# Nanobody replacements against a Methanocella FeoA domain protein

The target was a FeoA domain protein from Methanocella.

Target sequence: MSGKLDRTVNVGKYKGGEAQVRTILGSQGLDAKTIVLKTHDQHNESWDIVLANGKKVQLLASKKNPSVTIKEV

Starting nanobody, numbered sequentially along the chain: QVKLEESGGGLVQAGGSLRLSCAASERISDSDYLAWFRQAPGAEREFVAVIDLDDGSTYYADSVKGRFTISRDNAKVTVYLQMNNLKREDTAVYFCAVEADGEDDSDEYRTTYWGQGTQVTVSS

This is the structural model for those sequences.
């Protein structure tokens, strides 16, 4: 069941790292208070994010996929 | 390995302005993103601003939005943080940071290179 914040964002090329994650969240109007890299391997990252309004989301991304997924936790 | 040097910090009265510079020892052509962070005494380092070097997009922490502006020169060698209407809460050491791929291929994660920091002190 999807949440209100659930979405897929086409970023063209996911390179990884906190700076790109913050630009992706910013493009969606999501102001992140904290960002923590939860899991990662050669191509994939998952990020746990607490927004300034207290809501929590997860960002799932792959360097092999032009789109990233944001999921409400 | 890129080395970053911040400058432009100092003592300023509340309501005043400062412009910080982040100069790279070599071209930042391998980085798509540059960011500013700050750390106040006894606090954790907090995000301030980021610029996407490819398209120029910028994003800011809510606490500085409308007061701070991140920008870059044409050569992507120097990044600036213009800080206007400074408040006592802005007192901190400010760090620029660059995220880049590691030296090797797909087996390495992104690496963050940090400057030494520049002190900004806002007095009443």
């Amino acid at each position: 069941m999807s949440g209100k914040l659930d979405r897929t964002v086409n970023v063209g090329k996911y390179k990884g790292g906190e700076a790109q994650v913050r630009t992706i969240l910013g493009s969606q109007g999501l102001d992140a208070k904290t960002i923590v890299l939860k899991t990662h391997d050669q191509h994939n990252e998952s990020w746990d994010i607490v927004l300034a309004n207290g809501k929590k989301v997860q960002l799932l991304a792959s360097k092999k996929n032009p789109s990233v997924t944001i999921k409400e936790v | 390995q890129v080395k970053l040097e911040e400058s432009g910090g100092g003592l300023v009265q509340a309501g005043g302005s400062l412009r910080l510079s982040c100069a790279a020892s070599e071209r930042i052509s391998d980085s798509d993103y540059l960011a500013w962070f700050r750390q106040a005494p006894g606090a954790e380092r907090e995000f301030v601003a980021v610029i996407d070097l490819d398209d120029g997009s910028t994003y800011y922490a809510d606490s500085v939005k409308g007061r701070f502006t991140i920008s870059r020169d044409n050569a992507k060698v120097t990044v600036y943080l213009q800080m206007n209407n400074l408040k006592r809460e802005d007192t901190a050491v400010y760090f620029c940071a660059v995220e880049a791929d590691g030296e090797d291929d797909s087996d390495e994660y992104r690496t963050t290179y940090w400057g030494q920091g520049t002190q900004v002190t806002v007095s009443s």

All structures and effects of sequence changes were inferred from computational predictions, and none was measured.

Trial 1. D32A+Y59F+S106L changed the binder's D32, which formed a salt bridge with target K15, its Y59, which lay against target T23, G26 and S27, and its S106, which had no stable contact. The set was predicted to be harmful, so the starting sequence remained the working design. No reliable complex emerged. Losing the salt bridge may have contributed, but the three effects could not be separated.

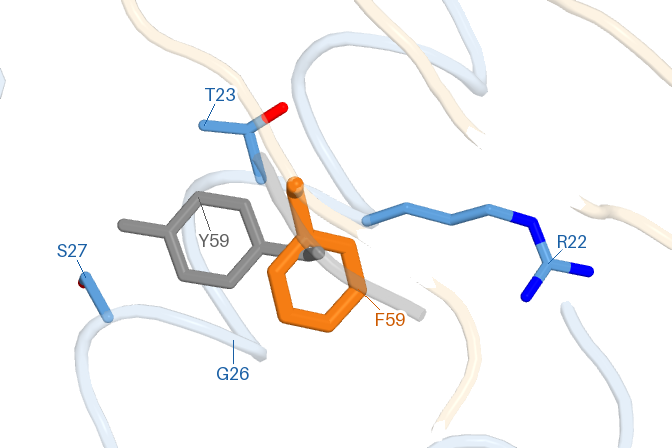
Y59F beside target R22, T23, G26 and S27, with the old side chain gray, the new one orange and the target residues blue. In every panel, a dashed line is a polar contact in that particular model; the discussion ignores those that don't recur across predictions.

Trial 2. D32Q+Y33D replaced two CDR1 residues: the acid paired with target K15, and a tyrosine that covered target A19, Q20 and T23 and hydrogen-bonded to Q20. The variant came out behind in the prediction and could not be placed with confidence. A short, charged aspartate was probably a poor substitute for a ring lying against a helix, though glutamine also removed the charge at position 32.

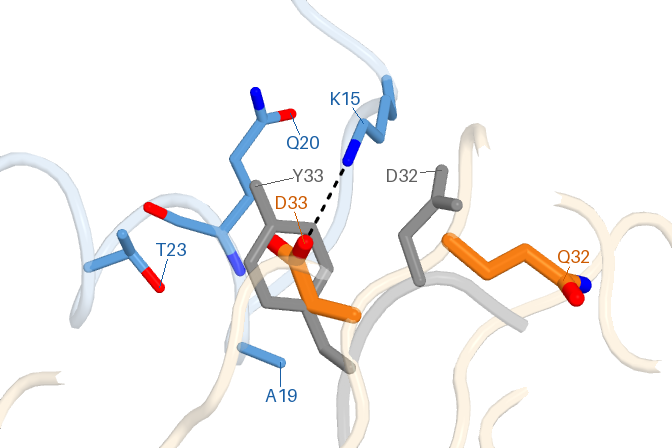
D32Q+Y33D with target K15, A19, Q20 and T23.

Trial 3. E99M+Y109S altered CDR3, where E99 hydrogen-bonded to the backbone of target E18 and A19, and Y109 touched target H40 and D41. Predicted affinity decreased, and the binding arrangement became uncertain. Backbone NH groups exposed at the start of a helix suit a carboxylate, so methionine plausibly removed an anchor, while serine offered much less surface than tyrosine.

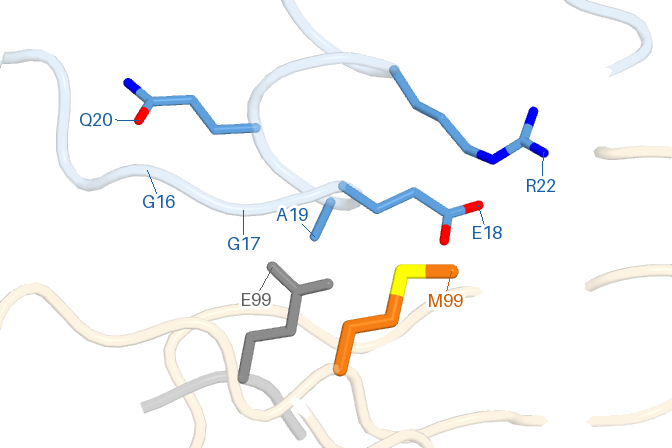
E99M with target G16, G17, E18, A19, Q20 and R22.

Trial 4. D32L+R110P replaced two binder residues in contact with target K15, of which R110 also touched target G16 and hydrogen-bonded to its backbone. The modelled interface deteriorated, leaving no dependable structure to inspect. Leucine cannot form a salt bridge and proline cannot donate a hydrogen bond, so lost polar contacts with this target loop were a possible cause.

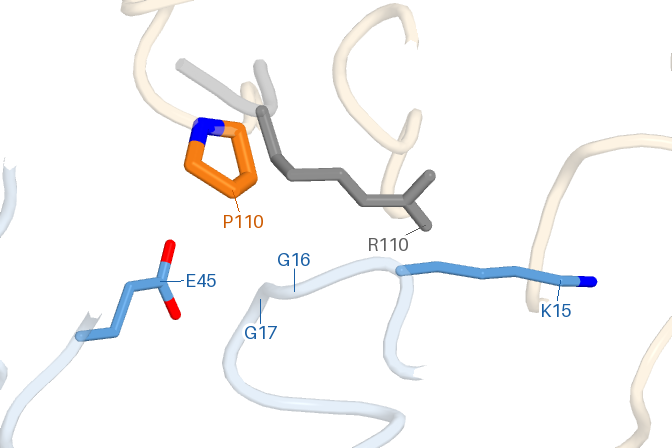
R110P with target K15, G16, G17 and E45.

Trial 5. G102P+T112F changed two CDR3 residues that had no consistent contact with the target. The pair was predicted to be helpful and entered the working design. F112 rested against target E18 and A19, while P102 stayed off the interface. Binder Y109 also reached target L37, and binder Y33 lost its hydrogen bond to target Q20. The new ring may have buried more of the helix, and proline may have stiffened CDR3, but neither was tested alone.

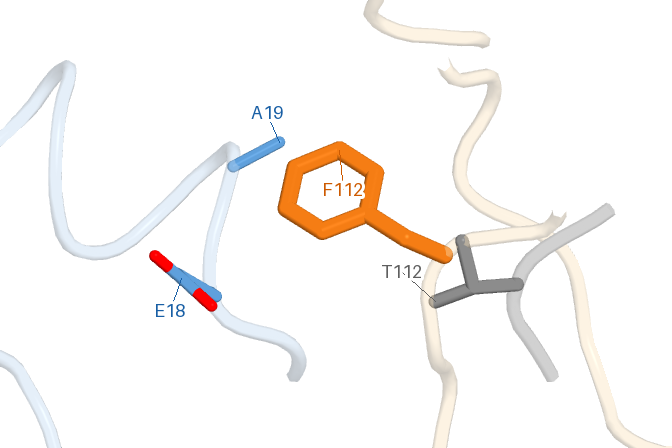
T112F with target E18 and A19.

Trial 6. S57R+Y109W replaced a CDR2 serine with no lasting contact and the tyrosine lying against target L37 and H40. Predicted affinity decreased, and the pair was dropped. W109 nevertheless spread across target Y14, K15, G16, H40, Q42 through E45 and K63, hydrogen-bonding to H40 and the D41 backbone. Binder R45 gained a salt bridge to target E18, but binder V50 and R110 lost their packing against target T23 and G16, respectively. Those losses or the added positive charge may have outweighed the gains; the contacts did not settle the cause.

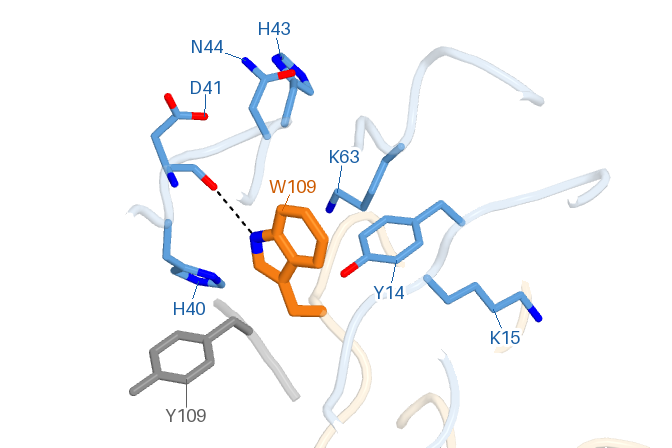
Y109W with target Y14, K15, H40, D41, H43, N44 and K63.

Trial 7. S31D+E108G+Y109W changed the same tyrosine, still against target L37 and H40, and two binder residues without steady contacts. This combination came out ahead in the prediction and became the working design. W109 again lay among the target loops and hydrogen-bonded to the backbone of target D41. Binder D31 formed a salt bridge with target K15, and G108 grazed target K15 and K63. Binder E99 added a hydrogen bond to the target Q20 backbone, while binder F37 and D107 engaged target E18 and K63, respectively.

Since trial 6 also contained the tryptophan, the accompanying replacements evidently mattered. The new salt bridge, or flexibility from the neighbouring glycine, may have let the large ring pay off.

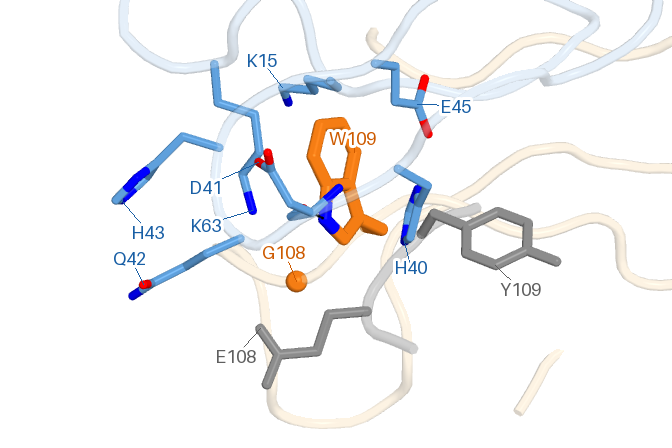
E108G+Y109W with target K15, H40, D41, Q42, H43, E45 and K63.

Trial 8. D31W+V50L+E99Y enlarged three binder residues: D31, paired with target K15; V50, touching target T23; and E99, bonded to the backbone of target E18, A19 and Q20. The set was predicted to be very harmful and gave no trustworthy complex. Aromatic rings probably could not replace the polar contacts of the two acids, and the added bulk may have crowded the helix.

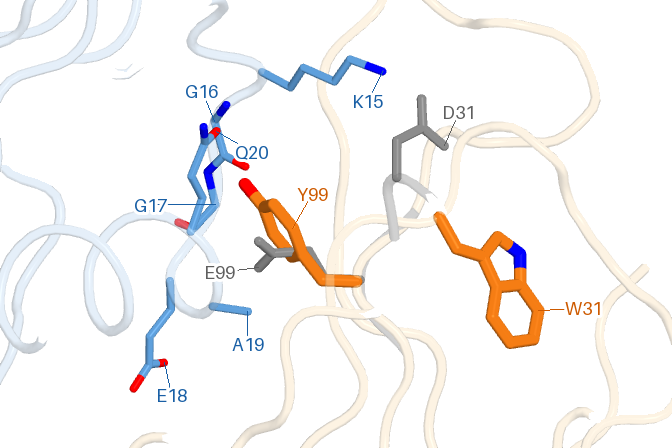
D31W+E99Y laid onto the earlier design's pose, with target K15 through Q20.

Trial 9. I28L+D101P replaced a CDR1 residue with no regular contact and a CDR3 aspartate that only brushed target K15. Predicted affinity increased, and both replacements were carried forward. Neither new residue held a target contact, and binder W109 lost its contact with target K15, so the contacts did not explain the gain. A second proline beside P102 might have helped hold CDR3 in a suitable shape.

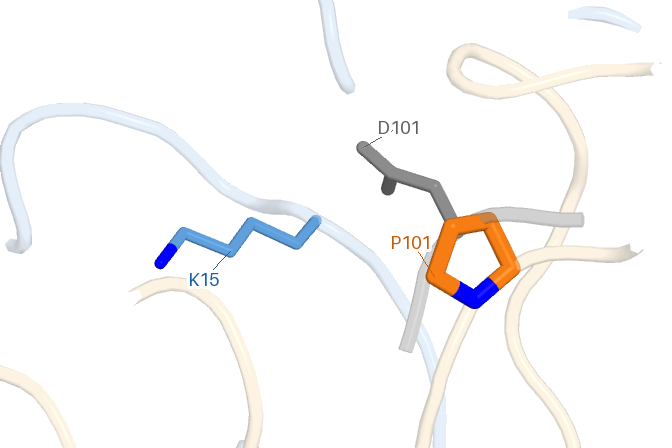
D101P with target K15.

Trial 10. Y59S+W109Y changed the binder tyrosine on target T23, G26 and S27, and the tryptophan that spanned the target loops and bonded to the backbone of target D41 and Q42. The modelled interface deteriorated sharply. S59 touched target T23 and hydrogen-bonded to the R22 backbone but no longer reached G26 or S27. Y109 returned to target L37 and H40. Both smaller side chains covered less of the target, which the new hydrogen bond apparently could not offset.

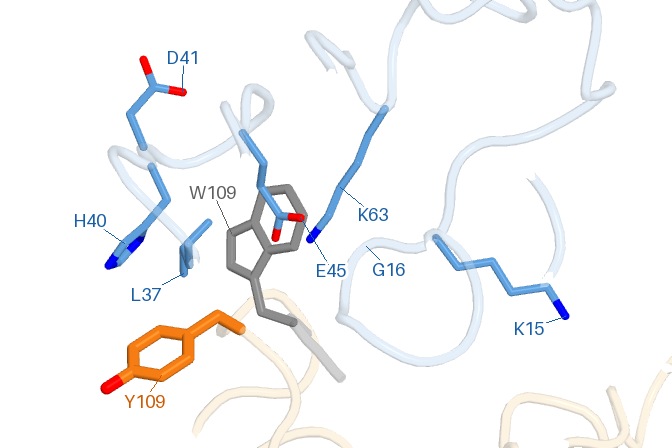
W109Y with target K15, G16, L37, H40, D41, E45 and K63.

Trial 11. Y33W+E99Y+G108Y replaced the binder's ring on target A19, Q20 and T23, its glutamate at the start of that helix, and a glycine in marginal contact with target K63. The variant fell far behind in the prediction, with no well-defined placement. E99Y was shared with trial 8, making lost backbone hydrogen bonds a reasonable suspect, although either of the other bulky residues could have interfered.

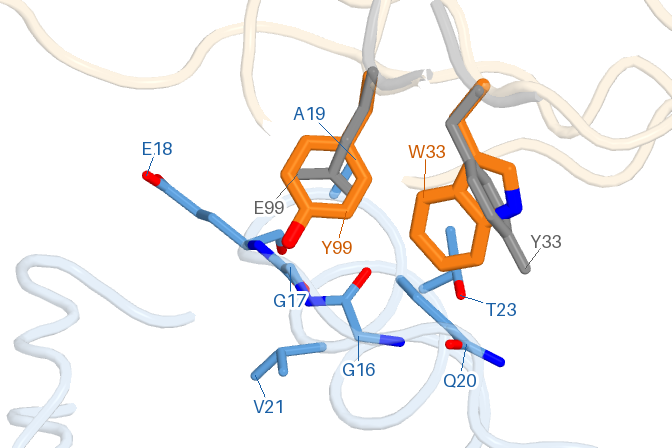
Y33W+E99Y laid onto the earlier design's pose, with target G16 through V21 and T23.

Trial 12. D31L+G108V+R110Y changed binder D31, whose backbone now hydrogen-bonded to target K15; G108, which skimmed target K63; and R110, which lay against target K15 despite their like charges. Predicted affinity decreased greatly. L31 made no stable contact, V108 still only skimmed target K63, and Y110 lay on target G16 and G17. Neither removing the like-charge pair nor regaining the salt bridge from binder D32 to target K15 was enough. The lost contact at position 31, or a stiffer backbone beside W109, may have cost more.

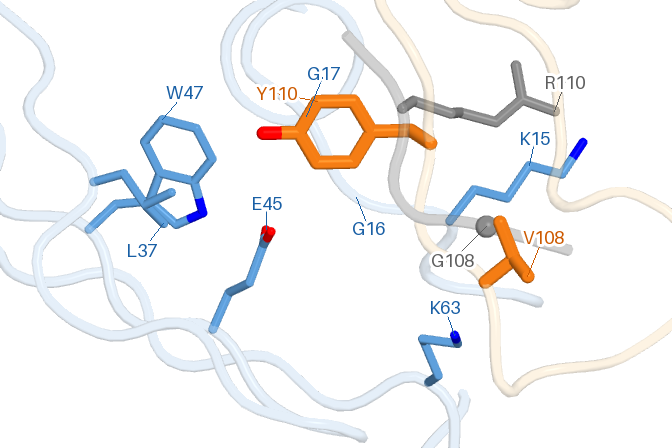
G108V+R110Y with target K15, G16, G17, L37, E45, W47 and K63.

Trial 13. Y59F+E99D+F112Y made three conservative replacements facing the target helix. Y59 had touched target T23, G26 and S27, E99 had bonded to the backbone of target E18 through Q20, and F112 had covered target E18 and A19. Together they were predicted to be strongly harmful. Of these target residues, F59 kept only G26 and D99 only A19, while Y112 retained E18 and A19. Aspartate was probably too short to cap the helix as glutamate had, and the hydroxyl of Y59 may have helped seat its ring.

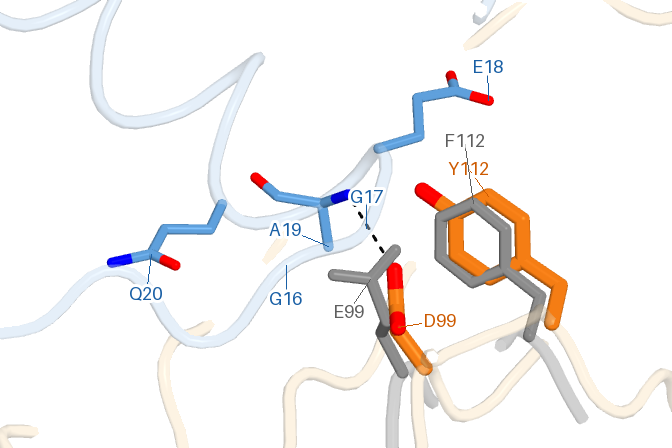
E99D+F112Y with target G16 through Q20.

Trial 14. Y33D+W109H replaced two binder aromatics, one on target A19, Q20 and T23 and the other among the target loops around G16, H40 and K63. The variant came out far behind in the prediction, and its position on the target was unresolved. Smaller, more polar side chains likely gave up packing on both patches at once.

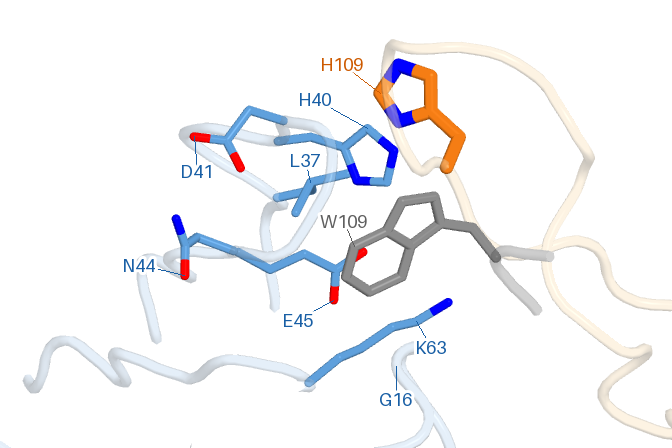
W109H laid onto the earlier design's pose, with target G16, L37, H40, D41, N44, E45 and K63.

Trial 15. Y33H+Y59H+G108D changed the two binder tyrosines that shared target T23, along with the glycine near target K63. The modelled interface deteriorated markedly. H33 kept target A19 and Q20, and H59 touched target R22 and G26, but neither reached T23. Salt bridges appeared from binder D108 to target K63 and from binder D52 and D54 to target K15, while binder E99 lost its bond to target Q20. The added charge pairs seemed a poor exchange for close contact with the helix.

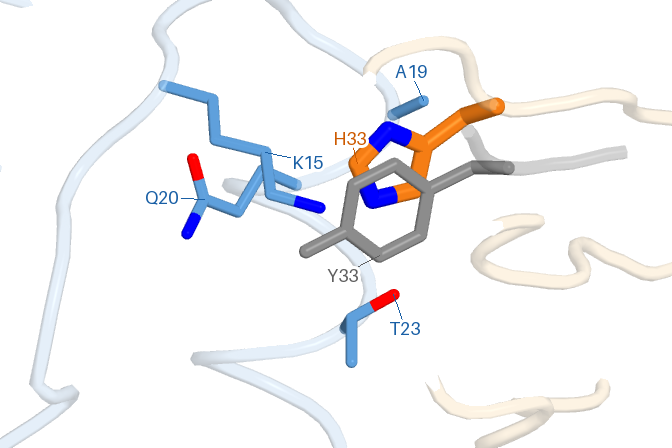
Y33H with target K15, A19, Q20 and T23.

Trial 16. Y33A+F112V replaced two binder rings that both touched target A19, with Y33 extending to target Q20 and T23 and F112 to target E18. Predicted affinity decreased steeply, and no credible binding arrangement remained. Both replacements were nonpolar, suggesting that hydrophobic character was insufficient without the reach of a ring at one or both positions.

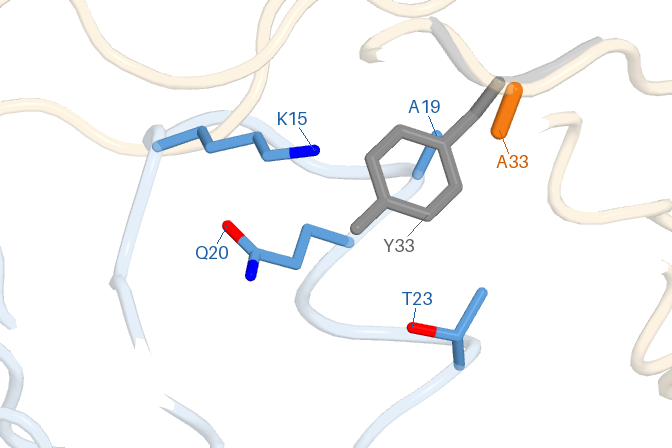
Y33A laid onto the earlier design's pose, with target K15, A19, Q20 and T23.

Trial 17. E99K+D107W changed the binder's helix-capping glutamate and an aspartate whose backbone hydrogen-bonded to target K63. The pair was predicted to be highly harmful, and the complex could not be modelled reliably. Lysine's charged amine cannot accept hydrogen bonds and is poorly suited to the partially positive start of a helix. That was a likely cause, though tryptophan may also have disturbed CDR3.

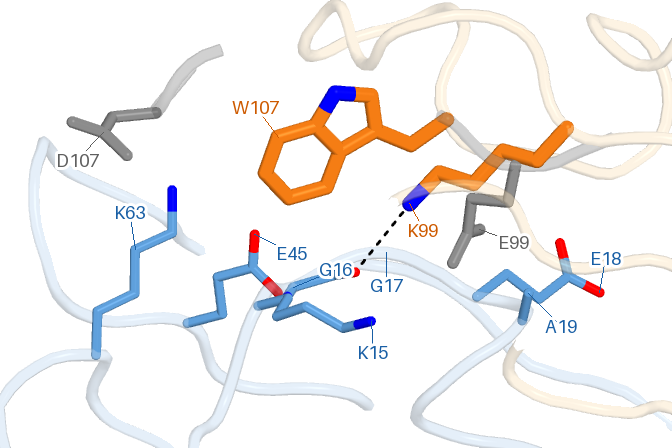
E99K+D107W with target K15 through A19, E45 and K63.

The best design was the working design from trial 9, carrying I28L+S31D+D101P+G102P+E108G+Y109W+T112F. It came out far ahead of the starting nanobody in the prediction, with a confidently modelled interface.

Final sequence: QVKLEESGGGLVQAGGSLRLSCAASERLSDDDYLAWFRQAPGAEREFVAVIDLDDGSTYYADSVKGRFTISRDNAKVTVYLQMNNLKREDTAVYFCAVEAPPEDDSDGWRTFYWGQGTQVTVSS

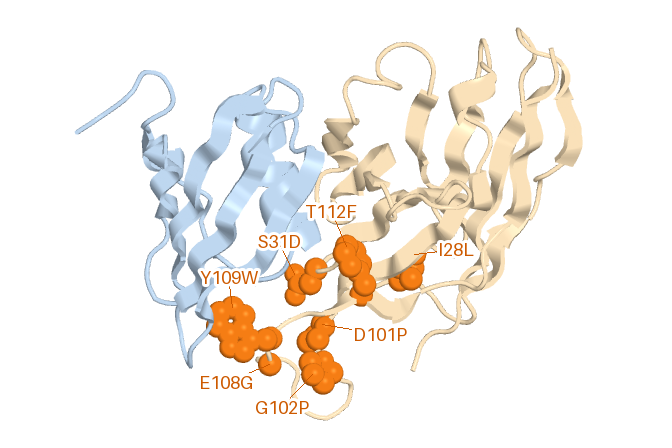
The whole final complex, with the target pale blue, the binder pale orange and side chains that differ from the start as orange spheres.

The predictions favored a binder that capped and covered the target helix. Glutamate at binder position 99 reached the backbone of target E18, A19 and Q20, and every variant replacing it fell behind, even with aspartate. Binder Y33, Y59 and F112 laid aromatic rings along the helix, supported by F37, F47 and V50 against target E18, R22 and T23, respectively.

At the neighbouring target loops, the favored combination was tryptophan at binder position 109, glycine at 108, and aspartate at 31 near target K15. Prolines at binder positions 101 and 102 accompanied predicted gains without steady target contacts.

The predictions argued against shortening, neutralizing or reversing the acid at binder position 99, shrinking the interface aromatics, or trading their packing for extra salt bridges. Because every trial combined replacements, these preferences for individual positions remain inferences.